# Mutating an antibody Fv against a bacterial DUF134 protein

The target was a bacterial DUF134 domain-containing protein, possibly just one domain of it. Its binding site was largely helical, with adjoining loops, and mixed charged and nonpolar side chains. Every complex described here was a computer model, so the structures and binding outcomes were predictions rather than measurements.

Target sequence: MTKLQQIPLFQDELEAMRLCDGEELTQDDAGKNMGVSRGTVQRLLAVGRKKMVRALTEGKALIIKNEQ

Starting Fv: VH: EVQLVESGGGVVQPGRSLRLSCAASGFTFSSYNMHWVRQAPGKGLEWVAVIRADGSKKYYADSVKGRFTISRDNSKSTLYLQMNNLRAEDTAVYYCARNMHDDDSGGGYGFAYTAYWGQGTLVTVSS VL: QSVLTQPPSVSAAPGQKVTISCSGSSSMLYPRDVSWYQQLPGTAPKLLIYDDSKRPSGIPDRFSGSKSGTSATLGITGLQTGDEADYYCGTLDFSRKTIVFGGGTKLTVL

The predicted pose of the binder on its target:
């Protein structure tokens, strides 16, 4: 048993990274795909990427959650 | 020119059922996700349910899950809400609502911003 | 599990400016588009602002929206008695493909 401290990663943050960082869509195309503005994609990426880096550098688990 | 007209509201006793309808016109109904939103007397807006344009997926508020069923008949441009096992706290004006943008399969702007609303139908659940 | 918080009421005189706040946690509000809805007495809600600050066609520019950190703000200038209404903020719940509404703010024009 190694229980890591947890960081909540919301599904829209994950999806933005999947589309932009995984599938290499532009932020504009990811926004069309997700039903949000390009600006929202940019902000979701910033939050999601920060969480990813914190999890890796601080040895924490990412726990995928719904936004509500 | 977008029109949404709800019907089927009324006074019912707790434990009973009602079926609401929303007749849509002025747009390509089958292209849009559709919502039910309710408002108890003197209270705020509460989202109830959403159905995707093709009917393939449905999502519900926890307060109604298992009791309410959203459905649509795209050939009749009509949205439905089947409400079973009604409770006093379900008393509200029920609004049919359409998103601002069409549902472009795979999650376009079709879930953002309920831009068009009907005038509502009142459901009263009382003994 | 954040809730959008609005003041229950605000008031101002005709011609004045008023702001209505919508608060949430920074992890929930900041990255997500905010919309605003106006509900005049006895009527259905109407979309007033989308994408934080954009107005649909037909909405006068005396209605404005902005967002900063954990708070979004609806601004109304040149208040008219016809602006007396309930105002709701909302954000997209991506997982449920719907809008989560704030508790609403009653604007009284005195």
């Amino acid at each position: 048993m190694t229980k890591l401290q947890q960081i909540p990663l919301f599904q829209d943050e994950l999806e933005a990274m999947r589309l932009c960082d995984g599938e290499e869509l532009t932020q504009d195309d990811a926004g069309k795909n997700m039903g949000v503005s390009r600006g929202t994609v940019q902000r979701l990426l910033a939050v999601g990427r920060k969480k990813m880096v914190r999890a890796l550098t601080e040895g924490k688990a990412l726990i995928i959650k719904n936004e509500q | 020119e977008v029109q949404l007209v709800e019907s089927g509201g009324g006074v019912v006793q707790p434990g009973r059922s009602l079926r609401l309808s929303c007749a849509a016109s002025g747009f390509t109904f089958s292209s849009y996700n559709m919502h039910w939103v309710r408002q108890a007397p003197g209270k705020g807006l509460e989202w109830v349910a959403v159905i995707r344009a093709d009917g393939s997926k449905k999502y519900y508020a926890d307060s109604v899950k298992g009791r309410f069923t959203i459905s649509r008949d795209n050939s009749k441009s009509t949205l439905y809400l089947q409400m079973n096992n009604l409770r006093a706290e379900d008393t509200a004006v029920y609004y049919c609502a359409r998103n601002m943008h069409d549902d472009d399969s795979g999650g376009g702007y079709g879930f953002a911003y309920t831009a068009y609303w009907g005038q509502g139908t009142l459901v009263t659940v009382s003994s | 599990q954040s809730v959008l918080t609005q003041p229950p009421s605000v008031s101002a005189a005709p011609g004045q400016k008023v702001t209505i706040s919508c608060s949430g946690s920074s992890s929930m509000l900041y990255p997500r588009d905010v919309s605003w809805y106006q509900q005049l007495p006895g009527t259905a809600p109407k979309l007033l602002i989308y994408d934080d600050s954009k107005r649909p066609s037909g909405i006068p520019d005396r209605f404005s929206g902005s967002k900063s950190g954990t708070s979004a703000t609806l601004g109304i200038t040149g208040l008219q008695t016809g602006d007396e209404a309930d105002y709701y903020c909302g954000t997209l719940d991506f997982s449920r493909k719907t809008i989560v509404f704030g508790g609403g703010t009653k604007l009284t024009v005195l």

The site included the target's acidic Asp12 and Glu15, the stretch from Met34 to Ser37, and a helix bearing Thr40, Arg43, Leu44 and Val47. The Fv met it through CDR-H3 and the light-chain loops. Antibody residues are labelled heavy or light and numbered sequentially along each chain. Each mutant was compared with the parent sequence, the best design up to that point.

## Light Asp33 to Tyr

This mutation was predicted to impair binding. In CDR-L1, the aspartate had formed a salt bridge with target Arg43 and hydrogen bonds with target Ser37 and Thr40. The mutant could not be placed reliably, perhaps because a bulky, neutral ring suited this polar spot poorly.

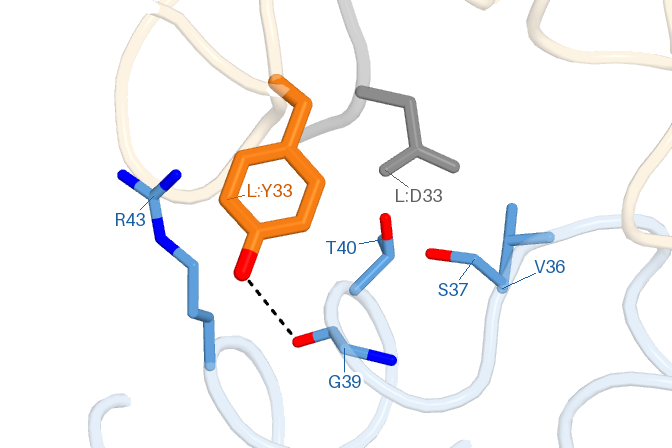
Light Asp33 to Tyr near target Ser37, Thr40 and Arg43, with the old side chain gray, the new one orange and target residues blue. Dashes in these pictures mark polar contacts in a single prediction; a bond that most other predictions lack is treated as absent in the text.

## Light Arg32 to Lys, Asp33 to Gly, Asp51 to Gly and Phe94 to Leu

Computed binding fell sharply. The original side chains had supplied salt bridges to target Asp12 and Arg43, hydrogen bonds to Ser37 and an aromatic contact with Met34. No dependable binding mode emerged, and the loss could not be assigned to any one mutation.

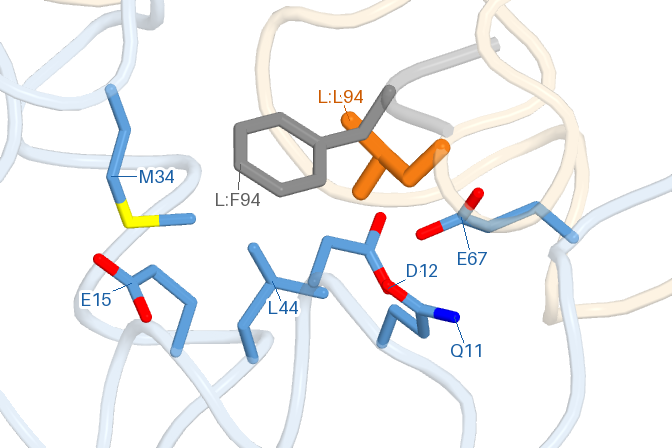
Light Phe94 to Leu, overlaid on the parent's pose, near target Asp12, Glu15 and Met34.

## Light Arg32 to Tyr

The tyrosine mutant came out ahead in the prediction. In CDR-L1, arginine had paired with target Asp12 and touched Glu67. Tyrosine hydrogen-bonded to Asp12 instead and rested against target Val36 and Thr40. Combining a polar tip with a broad ring probably outweighed the lost salt bridge. This mutant became the parent sequence.

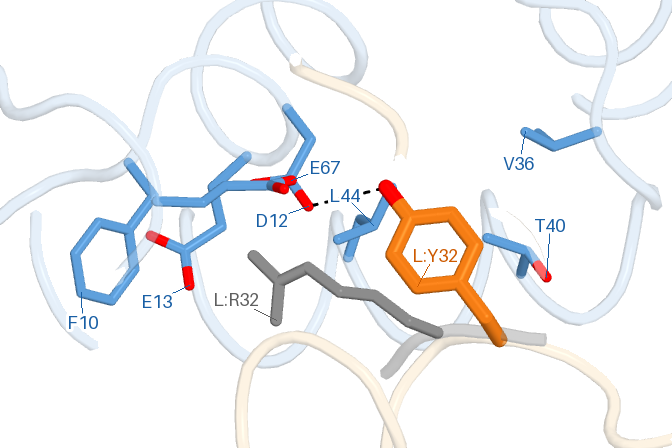
Light Arg32 to Tyr among target Asp12, Val36, Thr40 and Glu67.

## Heavy Gly106 to Arg

Predicted binding was essentially unchanged. This CDR-H3 glycine had only grazed target Ser37 and Arg38, and arginine found no lasting partner, suggesting a peripheral position. The parent sequence was kept.

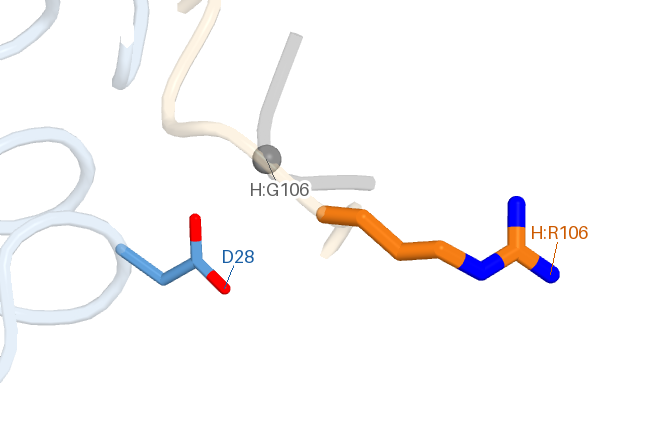
Heavy Gly106 to Arg, shown with target Asp28.

## Heavy Arg52 to Ala, Gly110 to Ala and Phe111 to Tyr, with light Phe94 to Gln

Together these were predicted to impair binding. Heavy Ala52 lost a faint contact with target Lys32, heavy Ala110 still only brushed target Gly35, and heavy Tyr111 added a backbone hydrogen bond to that glycine. In CDR-L3, light Gln94 gave up the ring's packing against target Asp12 and Met34, a plausible cause that was not isolated.

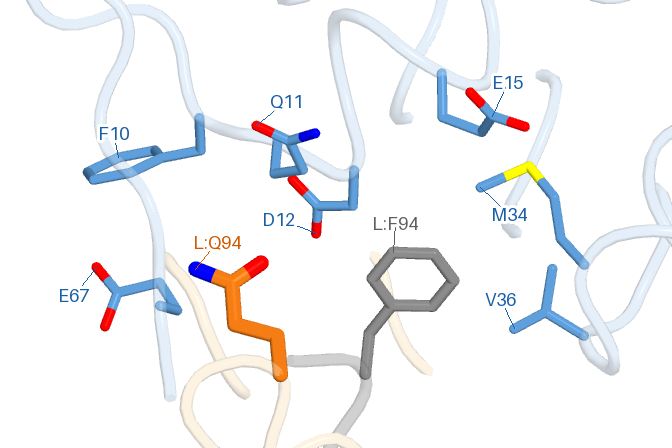
Light Phe94 to Gln near target Phe10, Asp12, Met34 and Glu67.

## Heavy Gly108 to Ser

The prediction hardly moved. Glycine had lightly touched target Ser37, and serine was just as loosely associated with target Gly35. This CDR-H3 position seemed to contribute little, and the mutation was dropped.

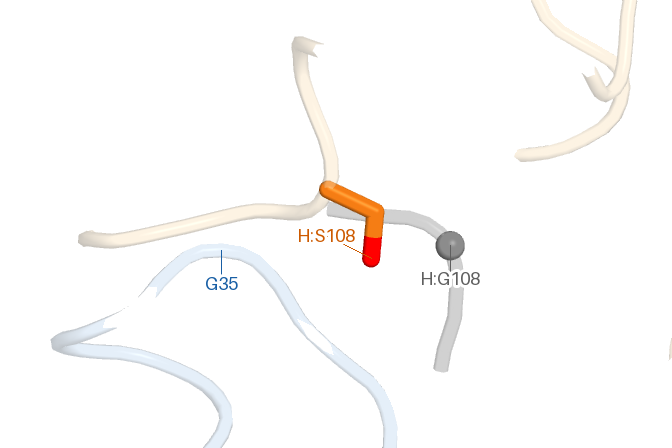
Heavy Gly108 to Ser near target Gly35, with the old binder overlaid on the new pose.

## Heavy Tyr109 to Asn

This mutant came out level in the prediction. Tyrosine had lain against target Gly35, whereas asparagine lay against Ser37. New hydrogen bonds, from heavy Gly108 to the target Val36 backbone and from light Ser95 to target Glu67, may have offset the missing ring. The parent sequence stayed.

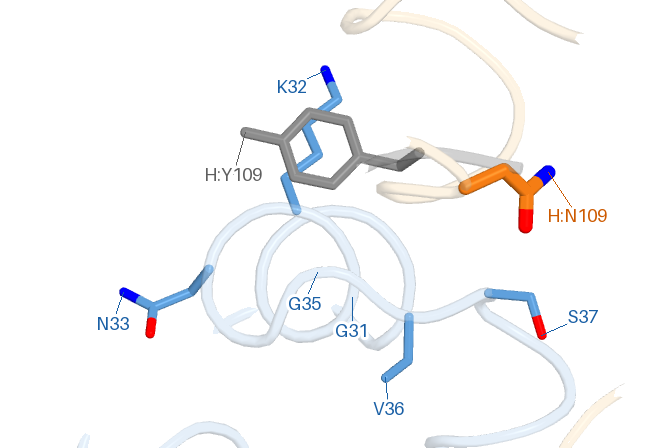
Heavy Tyr109 to Asn beside target Gly35, Val36 and Ser37.

## Light Tyr30 to Arg, Tyr32 to Arg, Asp33 to Leu and Asp93 to Gln

Computed binding dropped steeply, and the Fv shifted on the target. Light Arg30 left target Arg43 and Val47 for salt bridges with Asp12 and Glu13, while light Gln93 reached target Glu67. However, light Leu33 could not pair with target Arg43, and light Arg32 brought a positive charge close to it. Trading attraction for repulsion there probably contributed.

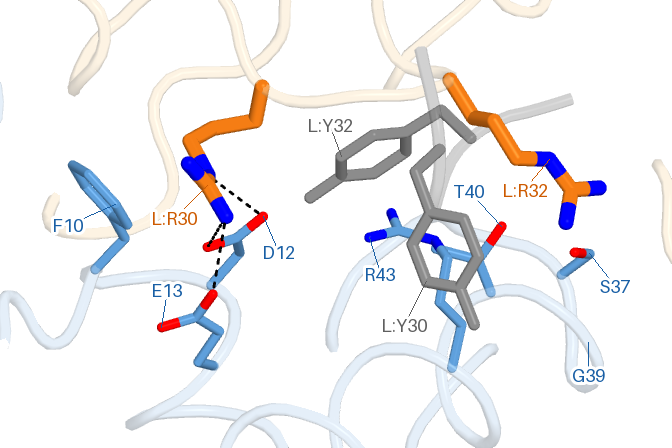
Light Tyr32 to Arg and Tyr30 to Arg near target Asp12, Glu13 and Arg43.

## Light Phe94 to His

Histidine here was predicted to impair binding severely. Phenylalanine had rested on target Asp12 and Met34, and without it the modelled placement became uncertain. A smaller, more polar ring was apparently a poor substitute beside the methionine.

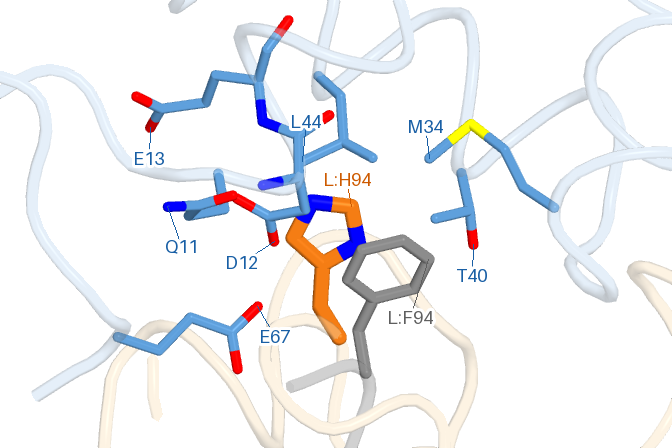
Light Phe94 to His, overlaid on the parent's pose, near target Asp12 and Met34.

## Heavy Gly110 to Ile

Computed binding went up. Isoleucine sat firmly against target Gly35, which glycine, like alanine earlier, had only skimmed. Its CDR-H3 neighbours also gained: heavy Tyr109 reached target Val36 and Ser37, and heavy Phe111 formed a backbone hydrogen bond with Gly35. The branched side chain may have both filled space and steadied the loop. It was carried forward.

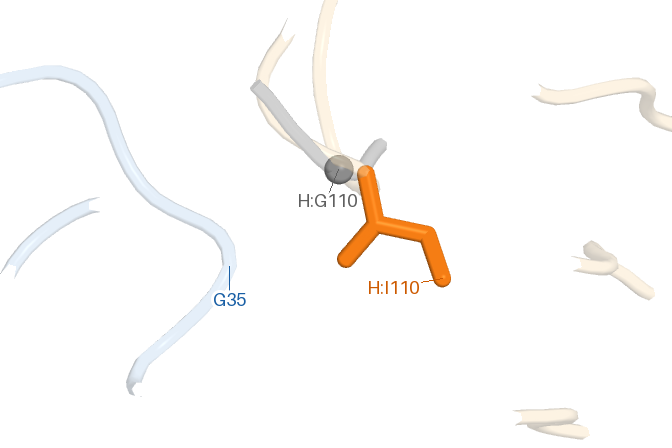
Heavy Gly110 to Ile beside target Gly35.

## Heavy Phe111 to Trp, with light Pro31 to Ile, Leu92 to Phe and Phe94 to Trp

This combination was predicted to improve binding. Heavy Trp111 preserved the contacts with target Gly35. Light Ile31 lost a backbone hydrogen bond to target Thr40 but leaned on Arg43 as well as Leu44. Light Phe92 made fuller contact with target Val36, and light Trp94 covered target Glu15 alongside Asp12 and Met34.

Larger nonpolar surfaces probably fitted more closely, although light Tyr32 lost touch with target Val36 and light Asp33 lost its bond to target Ser37. No mutation could be credited alone, and all four entered the parent sequence.

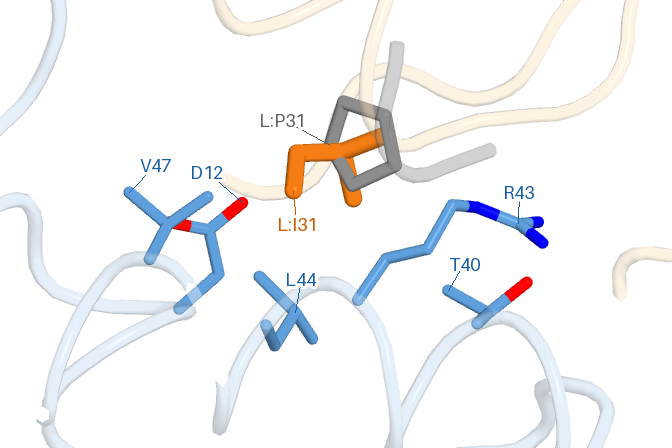
Light Pro31 to Ile near target Thr40, Arg43 and Leu44.

## Heavy Tyr109 to Ser

The serine mutant finished far behind in the prediction. Tyrosine now spanned target Gly35, Val36 and Ser37, whereas serine reached only Val36. An added hydrogen bond from heavy Trp111 to target Gly35 did not compensate. Asparagine had been tolerated here, but it was larger than serine and was tried before tyrosine gained this broader footprint.

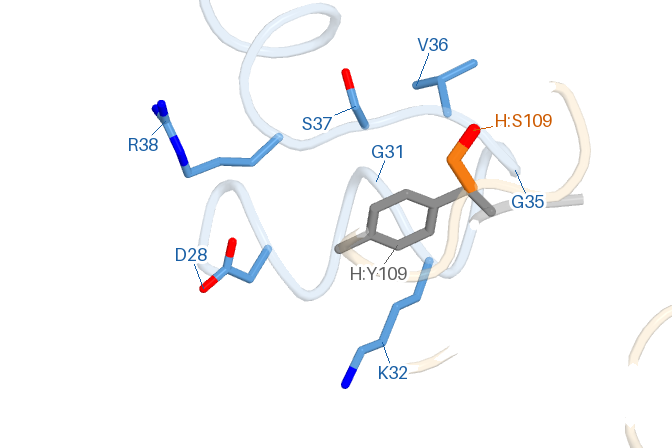
Heavy Tyr109 to Ser beside target Gly35, Val36 and Ser37.

## Light Tyr32 to His

Computed binding went down substantially. Histidine kept both the hydrogen bond to target Asp12 and the contact with Thr40. Elsewhere, light Tyr30 lost target Val47, while other contacts appeared, including a bond from light Asp33 to target Ser37. These changes did not explain so large a drop.

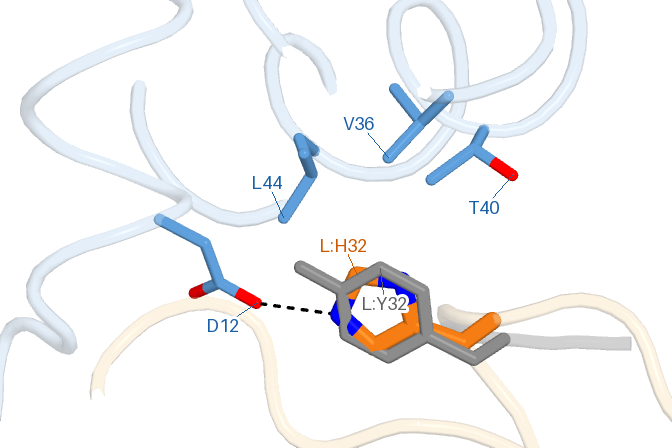
Light Tyr32 to His near target Asp12 and Thr40.

## Heavy Tyr109 to His

Predicted binding held steady. Histidine covered target Gly35, Val36 and Ser37 as tyrosine had, and added a hydrogen bond to the Gly35 backbone. Set beside the serine result, this suggested that covering the loop mattered more than having tyrosine itself. The parent sequence was retained.

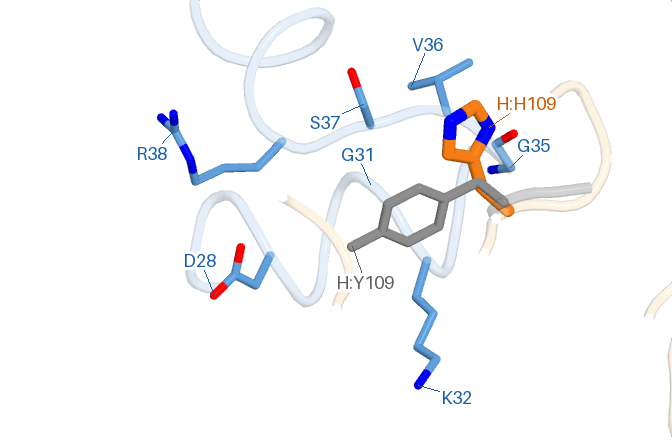
Heavy Tyr109 to His beside target Gly35, Val36 and Ser37.

## Heavy Tyr109 to Gly, with light Tyr30 to Phe, Asp33 to Ala and Trp94 to Ile

These mutations were predicted to impair binding greatly, and the model settled on no trustworthy arrangement. They removed the ring over target Gly35 to Ser37, the charge paired with target Arg43 and the indole against target Met34, as well as the light Tyr30 hydroxyl. Their separate effects could not be untangled.

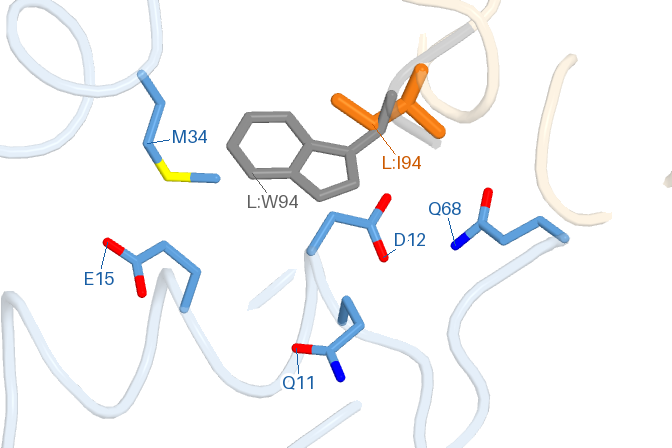
Light Trp94 to Ile near target Asp12, Glu15 and Met34.

## Light Tyr30 to Pro

Proline made little difference to computed binding. The CDR-L1 tyrosine had lain along target Arg43 and Val47, while proline merely brushed Arg43. Those ring contacts therefore seemed dispensable, though the mutation was not kept.

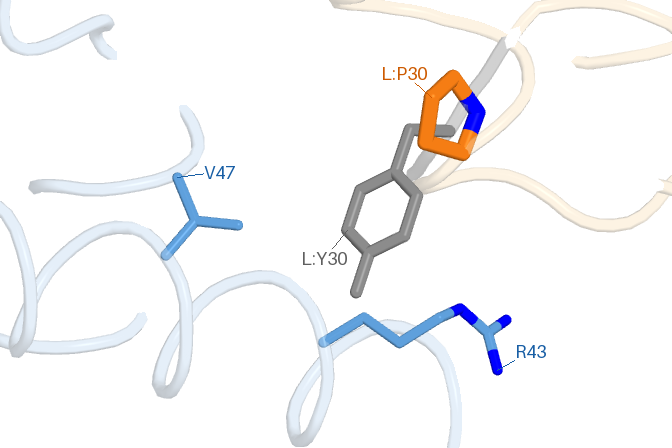
Light Tyr30 to Pro near target Arg43 and Val47.

## Heavy Lys57 to Leu, with light Ile31 to Leu, Ser95 to Leu and Arg96 to Thr

The prediction put this mutant well behind. Heavy Leu57 lost faint contacts with target Lys32 and Asn33. Light Leu31 kept isoleucine's contacts and added a backbone bond to target Thr40, light Leu95 met target Gln11, Asp12 and Gln68, and light position 96 had no stable partner before or after. Placing leucine among polar residues may have been costly, but the contacts offered no clear explanation.

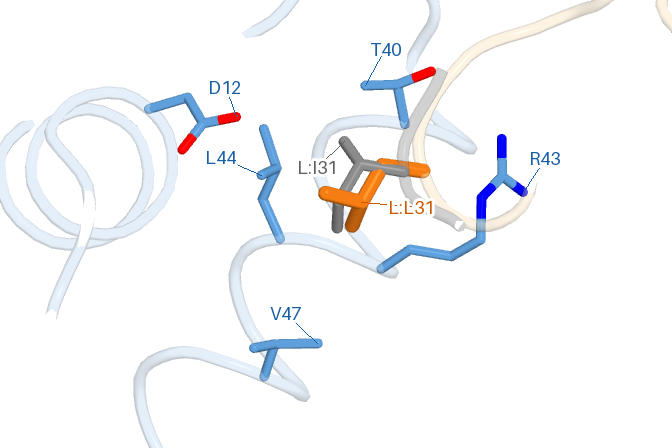
Light Ile31 to Leu near target Thr40, Arg43 and Leu44.

## Heavy Asp104 to Glu and Tyr109 to Phe, with light Tyr30 to Phe and Tyr32 to Phe

Computed binding declined markedly, leaving the Fv's position in doubt. Heavy Asp104 had made no persistent target contact, and each tyrosine lost only its hydroxyl. Light Phe32 could no longer offer a side-chain hydrogen bond to target Asp12, a reasonable suspect that was never tested alone.

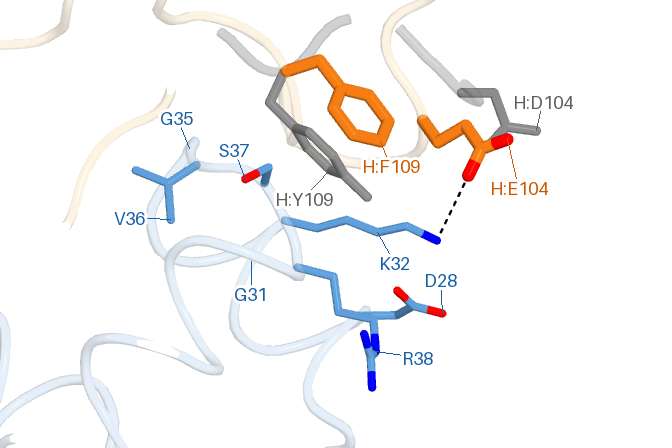
Heavy Tyr109 to Phe and Asp104 to Glu, shown with target Gly35, Val36, Ser37 and Arg38.

## The resulting design and the target's preferences

The best design carried heavy Ile110 and Trp111 with light Ile31, Tyr32, Phe92 and Trp94. It was predicted to bind far better than the starting Fv, with a confidently modelled interface.

Final Fv: VH: EVQLVESGGGVVQPGRSLRLSCAASGFTFSSYNMHWVRQAPGKGLEWVAVIRADGSKKYYADSVKGRFTISRDNSKSTLYLQMNNLRAEDTAVYYCARNMHDDDSGGGYIWAYTAYWGQGTLVTVSS VL: QSVLTQPPSVSAAPGQKVTISCSGSSSMLYIYDVSWYQQLPGTAPKLLIYDDSKRPSGIPDRFSGSKSGTSATLGITGLQTGDEADYYCGTFDWSRKTIVFGGGTKLTVL

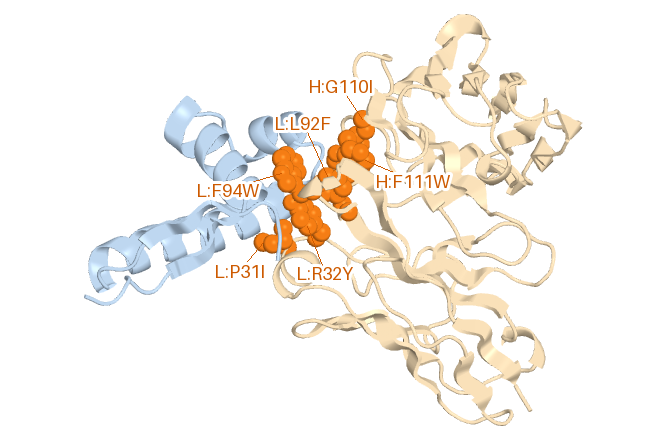
The final complex, with the target pale blue, the binder pale orange and side chains that differ from the start shown as orange spheres.

In the light chain, the predictions favored aspartate at 33 opposite target Arg43, tyrosine at 32 linking target Asp12 and Thr40, and a large hydrophobic ring at 94 against target Asp12 and Met34. In the heavy chain, they favored covering target Gly35 to Ser37 with tyrosine or histidine at 109 and isoleucine at 110. Heavy Trp111 and light Ile31, Phe92 and Trp94 were supported only as a group. Heavy 106 and 108 and light 30 tolerated the single mutations tried.

The predictions argued against histidine at light 32 or 94, serine at heavy 109, and giving up the negative charge at light 33. Positive charge near target Arg43 also looked unfavorable, though it was seen only alongside other mutations.